Scientist: The target is a Corynebacterium methylated-DNA--protein-cysteine methyltransferase, a DNA repair protein. Where does our nanobody sit?

Colleague: Along a loop of charged and hydrophobic residues, and against neighbouring helices. All structures and binding effects here are a model's predictions, presumably reasonable but unmeasured.

Scientist: The target sequence is: MLRTIDTPIGPLLLTADADGLSRVDFVAVQLGRRETSKVRGEVRNDRDGASTGRRDTKKVRNEVSGGVHGGIDKRGADILDAAQEQLAEYFAGRRREFDLPLNPAPTTKFRAQIHAQLDTIGYGEISSYGELAAAVGRPAATRAVGTACGANPLPIIRPCHRVLRSDGSLGGYAGGLDIKRFLLALEEN

The starting nanobody is: EVQLVESGGGLVQPGRSLTLSCAASGFTVDHSVTGWYRQAPGKQRELVAAIASPFTKYADSVKGRFTISRDNAKNSIYLQMNSLRPEDTALYYCAKFKGGWSTSLDLGAYAYWGQGTQVTVSS

In silico complex, binder last:
Amino acid sequence: MLRTIDTPIGPLLLTADADGLSRVDFVAVQLGRRETSKVRGEVRNDRDGASTGRRDTKKVRNEVSGGVHGGIDKRGADILDAAQEQLAEYFAGRRREFDLPLNPAPTTKFRAQIHAQLDTIGYGEISSYGELAAAVGRPAATRAVGTACGANPLPIIRPCHRVLRSDGSLGGYAGGLDIKRFLLALEEN
Amino acid sequence: EVQLVESGGGLVQPGRSLTLSCAASGFTVDHSVTGWYRQAPGKQRELVAAIASPFTKYADSVKGRFTISRDNAKNSIYLQMNSLRPEDTALYYCAKFKGGWSTSLDLGAYAYWGQGTQVTVSS
């Protein structure tokens, strides 16, 4: 089940099922680009940190139609409602933690460990790629940590924006560095 | 400064009921994902129930018998345990997730824990 919401950092595409929120994707506004084709992997061609905007194909999207799968569809819709409300509160500065069920797609054990470690970085706090590497018992794996952070399916909710290089520089971010700067500045208040 | 204090454990006969309580401080239960875990002797800690209001999740072994709830005014979490069985014997922990709800199995690094309260179901 999918929903696009408007936020101060642009549109976000939320994906949920009856078990939880599974993805938060940054969506660039694009004219004529639709190659996400194939499908179903809707954001498969993320070139450049922007959402995929290409003109090559149209994605096949399921329209959100209530009631198609009974109570399971309603639970997914209720999760999207809660996520939308909590993200609105977060961007307004009224929420620092998220009260949401999460169900990200399976990934490697290492990436899952890094993604779970993001939860230990509190609102307005910063960690480094090296500190995350050490925290999962692989202090030499700083580049792999950076790649794992970029593969975070739940940015903002799991705060990969709070991870910097040891010298304080931003490193990368799936939504682009302007969004990373915005989120960090929001949390300084 | 997150603190979780469990109470309400004890020795009970099979088929009876027990209510566990968890008093929370240092955070607001209303805006947090919390749950109950248990650890039987010789076993790993396992999820019993979690709440991310209004959403709940239960281990299959307790569905229909246990109910998790929150009281935001008392900043407390409860576990109502009905139809208790000997296999429910365990040390029961209240937990606050450090982030959103996760089904991750490696929970010690990713949750704050209480000290636990012992539940013993014995005929």
């Amino acid at each position: 089940m999918l929903r696009t919401i408007d936020t101060p950092i642009g549109p976000l595409l939320l994906t949920a099922d009856a078990d939880g929120l599974s993805r938060v994707d940054f969506v660039a506004v694009q004219l004529g680009r639709r190659e996400t084709s194939k499908v179903r992997g809707e954001v498969r061609n993320d070139r450049d940190g922007a959402s995929t905007g290409r003109r090559d194909t149209k994605k096949v999207r399921n329209e959100v139609s209530g009631g198609v799968h009974g109570g399971i569809d309603k639970r997914g819709a209720d999760i999207l409602d809660a996520a939308q409300e909590q993200l609105a509160e977060y961007f307004a500065g009224r929420r620092r933690e998220f009260d949401l069920p999460l169900n990200p797609a399976p990934t490697t054990k290492f990436r899952a460990q890094i993604h779970a470690q993001l939860d230990t970085i509190g609102y307005g706090e910063i960690s480094s790629y090296g500190e995350l590497a050490a925290a999962v018992g692989r202090p030499a794996a700083t580049r792999a940590v950076g790649t794992a952070c970029g593969a975070n399916p739940l940015p903002i909710i799991r705060p990969c924006h709070r991870v910097l290089r040891s010298d304080g520089s931003l490193g990368g971010y799936a939504g682009g560095l302007d969004i990373k700067r915005f989120l960090l500045a929001l949390e300084e208040n | 400064e997150v603190q979780l204090v469990e109470s309400g454990g004890g020795l009970v006969q099979p088929g009876r009921s027990l209510t566990l309580s968890c008093a929370a401080s240092g955070f607001t239960v209303d805006h947090s994902v919390t749950g109950w875990y248990r650890q039987a002797p010789g076993k790993q800690r396992e999820l019993v129930a979690a709440i991310a209001s209004p959403f709940t999740k239960y281990a299959d072994s307790v569905k229909g018998r246990f109910t998790i709830s929150r009281d935001n005014a008392k900043n407390s979490i409860y576990l109502q345990m009905n139809s208790l069985r000997p296999e429910d014997t365990a040390l029961y922990y209240c937990a606050k997730f450090k982030g959103g709800w996760s089904t991750s199995l490696d929970l010690g690094a990713y949750a704050y824990w209480g000290q636990g309260t012992q539940v013993t179901v014995s005929s």

Numbering runs sequentially along each chain, not by an antibody scheme. Edits are always on the binder.

Round one takes Asp30 to Ser in CDR1, with Ser102 to Val and Ala109 to Asn in CDR3. Asp30 grazes target Asp99, Ser102 grazes target Arg158, and Ala109 has no steady partner. Before I order this, does it hurt binding?

Colleague: No, predicted binding improves greatly, making this the reference we build on. Val102 rests against target Leu102 and Pro104, while Ser30 and Asn109 make only glancing contact. Binder Ser53 gains a backbone hydrogen bond to target Asp99. Added hydrophobic packing may help, as may removing an acid near Asp99, but no edit is isolated.

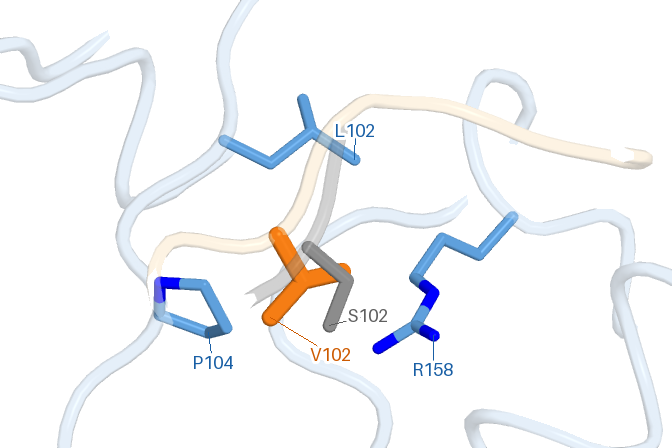
Ser102 to Val near target Leu102, Pro104 and Arg158, with the old side chain gray, the new orange and the target blue. Throughout, dashed lines are the polar contacts of just the one model drawn; the description keeps to bonds found in a majority of the models.

Scientist: Next come His31 to Arg, Gly99 to Ala and Thr103 to Ile. His31 leans on target Arg95, Gly99 brushes target Phe98 and Asp119, and Thr103 pairs backbones with target Leu102. Worth keeping?

Colleague: No, predicted binding falls sharply, with no reliable placement. Arg31 might repel target Arg95.

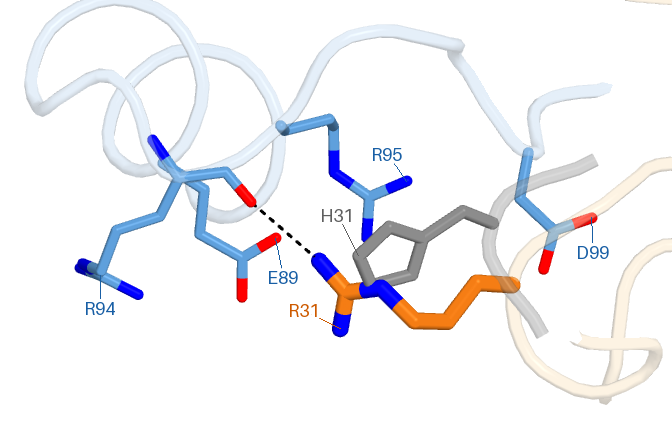
His31 to Arg near target Arg94, Arg95 and Asp99.

Scientist: Real talk, is His31 to Arg bad news alongside Val102 to Arg and Thr103 to Pro? The originals meet target Arg95, Leu102 and Pro104.

Colleague: Yes, modelled binding suffers badly, and the pose is uncertain. Proline cannot donate a backbone hydrogen bond, and Arg102 brings charge to a hydrophobic patch; either could contribute.

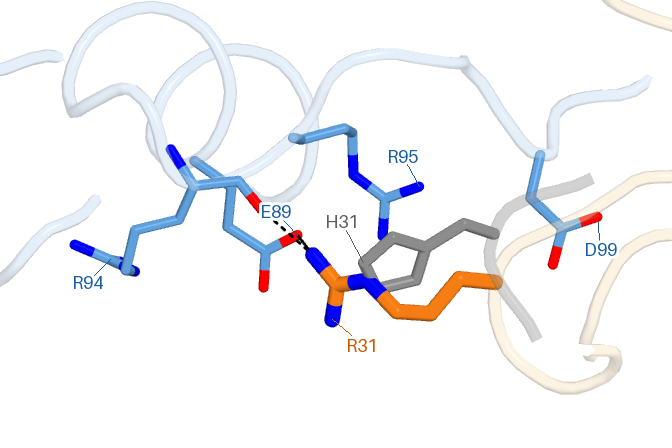
His31 to Arg beside target Glu89, Arg94 and Arg95.

Scientist: Binder Tyr110 lies against target Ala116 and Gln117. Before I order Tyr110 to Leu, does it hurt?

Colleague: No, it is predicted to help, and becomes the reference. Leucine keeps both partners, so the contacts don't explain the gain; perhaps it fits the helix more comfortably.

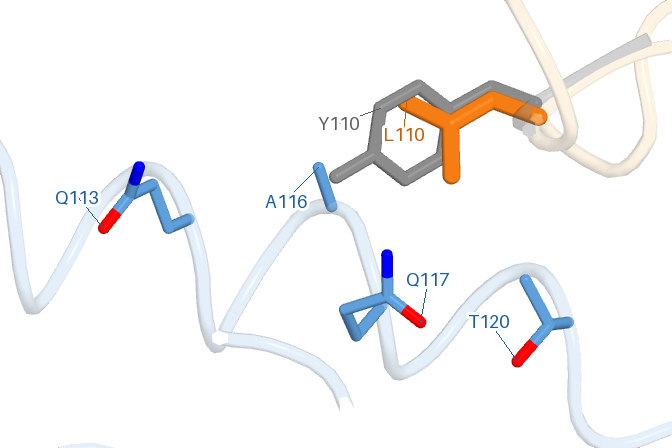
Tyr110 to Leu near target Ala116 and Gln117.

Scientist: In CDR2, Ser53 now only skims target Asp99. Would Ser53 to His be worth keeping?

Colleague: No, computed binding declines. His53 still skims Asp99, and binder Asn109 gains a hydrogen bond to target Gln117, so the loss is unexplained.

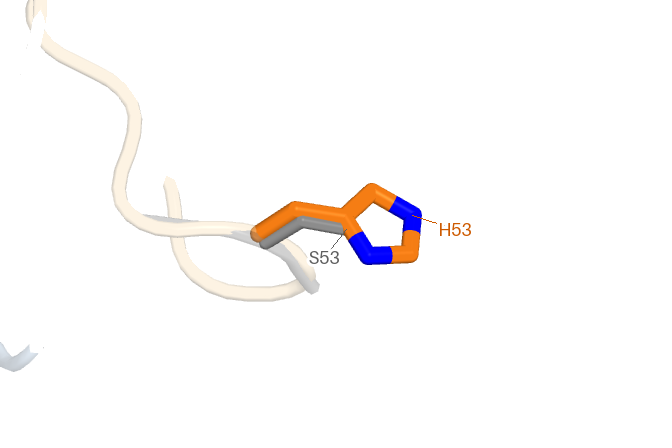
Ser53 to His, with no target residue close enough to draw.

Scientist: Are Ser30 to Arg, Val33 to Ile and Gly100 to Lys bad news? Ser30 brushes target Arg95 and Asp99, Val33 presses on that aspartate, and Gly100 grazes target Leu100 and Leu102.

Colleague: Yes, predicted binding drops steeply, leaving no convincing pose. Lysine may not fit where glycine sits.

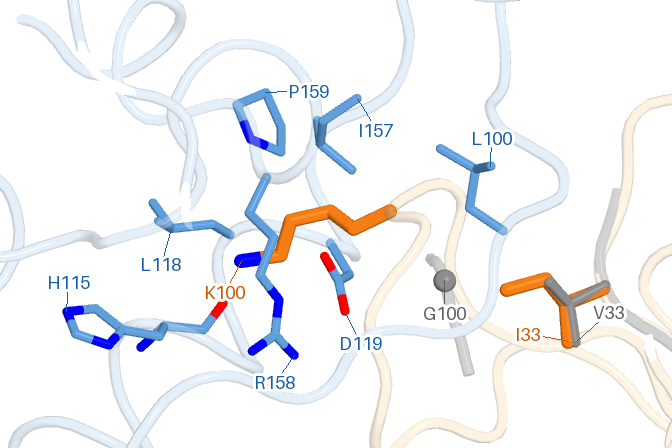
Gly100 to Lys and Val33 to Ile, laid onto the reference pose near target Leu100, Leu118 and Arg158.

Scientist: Take His31 to Asn, Lys98 to Tyr and Leu110 to Ser. His31 meets target Arg95, Lys98 target Asp119 and Thr120, and Leu110 target Ala116 and Gln117. Before I order these, do they hurt?

Colleague: Yes, heavily, in the prediction. Tyr98 keeps its partners, but Asn31 makes only faint contacts and Ser110 has no steady one. Lost packing probably matters.

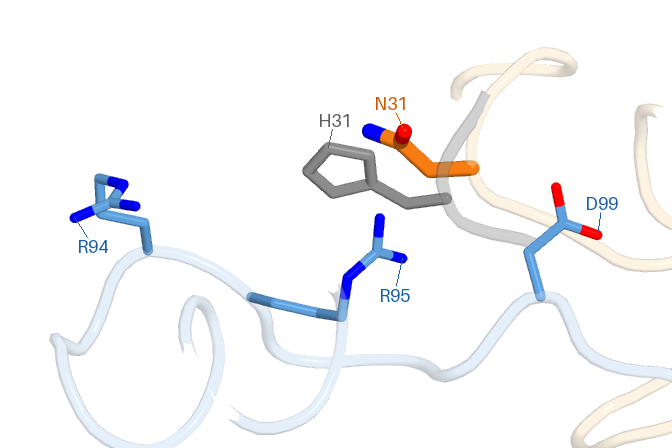
His31 to Asn near target Arg94, Arg95 and Asp99.

Scientist: Would Ser30 to Asn, Val33 to Pro and Ala52 to Leu be worth adopting? All three originals touch target Asp99, Ser30 just faintly, and Ala52 also meets target Leu100.

Colleague: No, expected binding is far weaker, with no dependable pose. Proline may distort the backbone, or leucine may crowd the target loop.

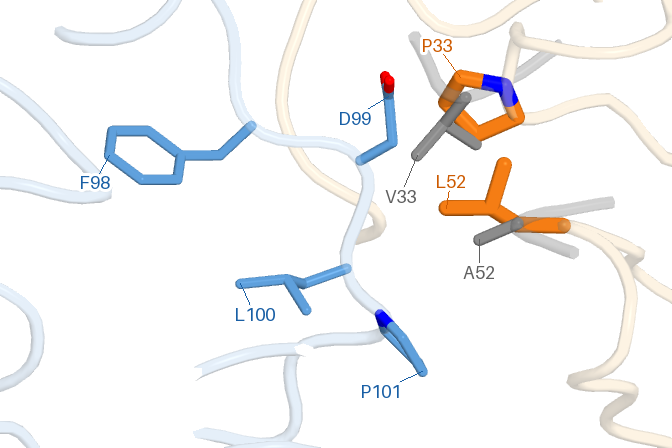
Ala52 to Leu and Val33 to Pro near target Asp99, Leu100 and Pro101.

Scientist: Now Val33 to Asp, Phe55 to Leu and Lys96 to Ser. Val33 contacts target Asp99, Phe55 covers target Asp78, Ile79 and Pro101, and Lys96 forms a salt bridge with target Glu97. Bad news?

Colleague: Yes, predicted binding plunges, and placement is unclear. Adding an acid and removing a positive charge likely suits this acidic stretch poorly.

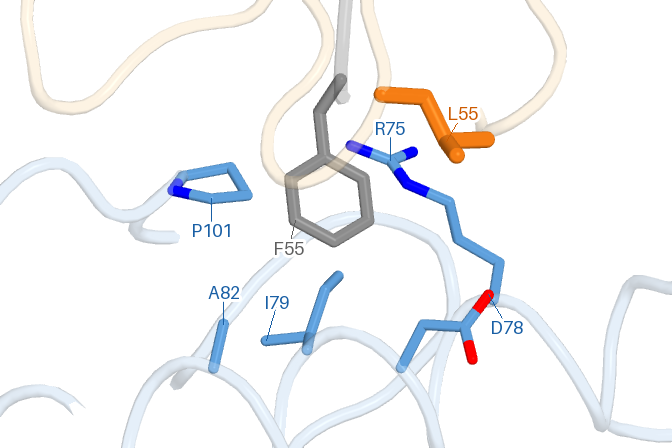
Phe55 to Leu near target Asp78, Ile79 and Pro101.

Scientist: Before I order Val33 to Phe, Gly100 to Trp and Val102 to Phe, do they hurt? The originals lie along target Asp99, Leu100, Leu102 and Pro104.

Colleague: Yes, modelled binding is far worse, without a trustworthy pose. Three aromatics may be too bulky here.

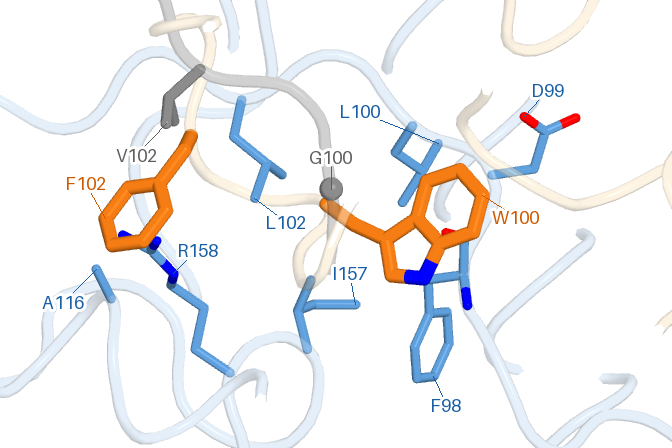
Gly100 to Trp and Val102 to Phe, laid onto the reference pose near target Leu100, Leu102 and Arg158.

Scientist: Is Phe55 to Lys worth keeping, replacing the ring against target Asp78, Ile79 and Pro101?

Colleague: No, computed binding declines sharply, and no clear pose emerges. Despite the nearby acid, this patch seems to need hydrophobic cover.

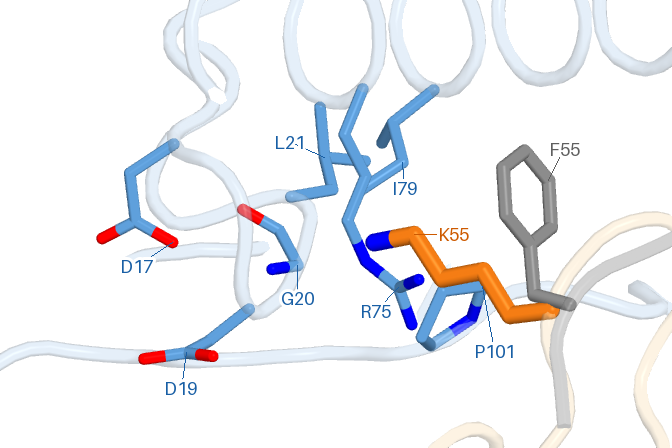
Phe55 to Lys, laid onto the reference pose near target Arg75, Ile79 and Pro101.

Scientist: Frankly, are Ser30 to Phe, His31 to Ala and Phe55 to Leu bad news? Ser30 grazes target Arg95, His31 rests on it, and Phe55 covers that same Ile79 patch.

Colleague: Yes, predicted binding suffers greatly, with the pose unresolved. Shrinking two packing residues may be responsible, though Phe30 could contribute.

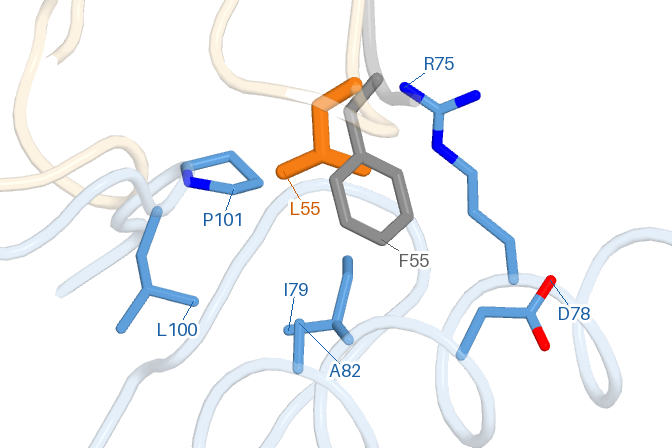
Phe55 to Leu, laid onto the reference pose near target Asp78, Ile79 and Pro101.

Scientist: Binder Gly100 lightly touches target Leu100 and Leu102. Before I order Gly100 to Pro alone, does it hurt?

Colleague: Yes, severely, says the model, which cannot place it reliably. Neighbouring binder Trp101 pairs backbones with both leucines, and proline may disrupt that geometry.

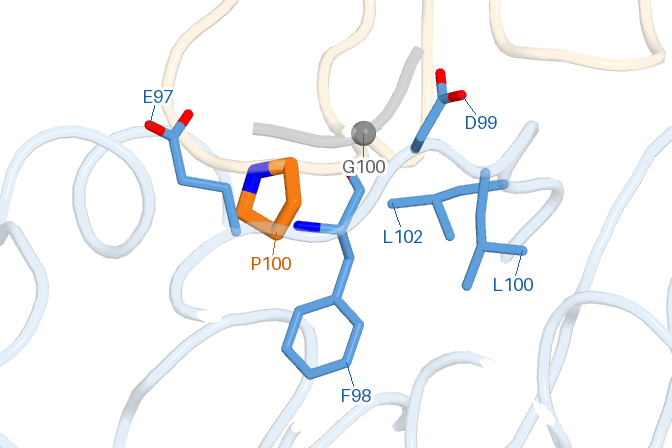
Gly100 to Pro, laid onto the reference pose near target Phe98, Leu100 and Leu102.

Scientist: Binder Lys98 sits against target Asp119 and Thr120. Would Lys98 to Pro be worth adopting?

Colleague: No, predicted binding declines. Proline keeps Asp119 but loses Thr120, perhaps through shorter reach, and removes a positive charge beside an acid.

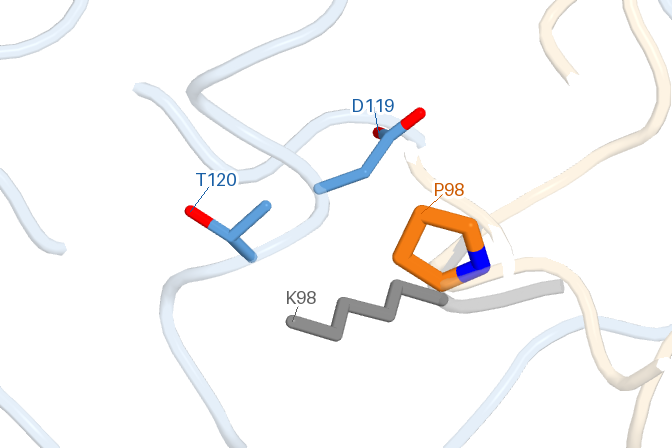
Lys98 to Pro near target Asp119 and Thr120.

Scientist: Is Gly100 to Leu bad news, given the two target leucines that glycine brushes?

Colleague: Yes, expected binding falls steeply, with no settled pose. Even a hydrophobic side chain may lack room.

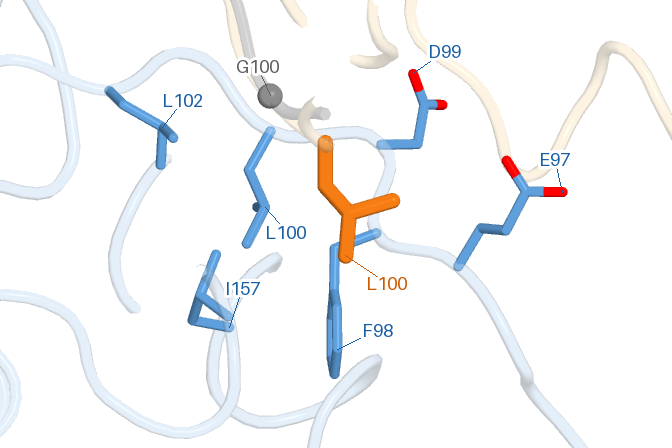
Gly100 to Leu, laid onto the reference pose near target Leu100, Leu102 and Ile157.

Scientist: And before I order Gly100 to Asp, beside those same leucines, does it hurt?

Colleague: Yes, predicted binding is far poorer, again without a credible pose. Such different replacements failing suggests glycine's small size or backbone freedom matters.

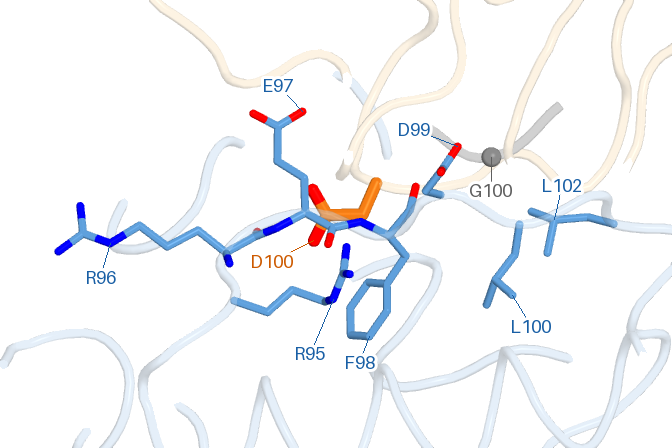
Gly100 to Asp, laid onto the reference pose near target Glu97, Asp99 and Leu100.

Scientist: This round has Val33 to Ser, Pro54 to Gly and Ser104 to Gln. Val33 rests on target Asp99; the others lack steady partners. Worth keeping?

Colleague: Yes, predicted binding improves, giving a new reference. Ser33 hydrogen-bonds to target Asp99 and the backbone of target Leu100. Gln104 hydrogen-bonds to target Asn103 and the backbone of target Pro104, although binder Val102 loses its packing on that proline. The new polar contacts plausibly help, but the three edits can't be separated.

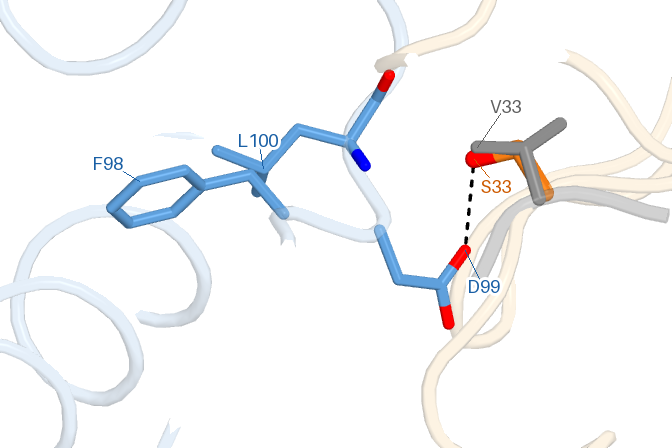
Val33 to Ser near target Phe98, Asp99 and Leu100.

Scientist: Which design ranks highest overall?

Colleague: That one, confidently placed and predicted to bind far better than the start. It carries Ser30, Ser33, Gly54, Val102, Gln104, Asn109 and Leu110: EVQLVESGGGLVQPGRSLTLSCAASGFTVSHSSTGWYRQAPGKQRELVAAIASGFTKYADSVKGRFTISRDNAKNSIYLQMNSLRPEDTALYYCAKFKGGWVTQLDLGNLAYWGQGTQVTVSS

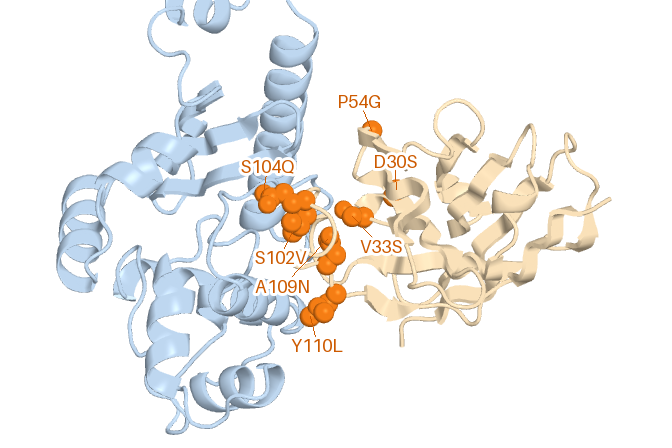
The final complex, with the target pale blue, the binder pale orange and side chains differing from the start as orange spheres.

Scientist: So what does this target want from a binder?

Colleague: The predictions favor a CDR3 that pairs backbones with target Leu100 and Leu102 through Trp101 and Thr103, with glycine at binder position 100. The target's acids take polar or positive partners: binder Ser32 and Lys96 for Glu97, and binder Ser33 and Arg70 for Asp99. Binder Gln104 extends the hydrogen bonding. Hydrophobic packing comes from Phe55 on target Ile79 and Pro101, Val102 on target Leu102, and Leu110 on target Ala116.

On the binder, they disfavor replacing Gly100, or putting lysine at 55, histidine at 53 or proline at 98. Replacing His31 or enlarging residue 33 also looks risky, though that evidence comes only from combined edits.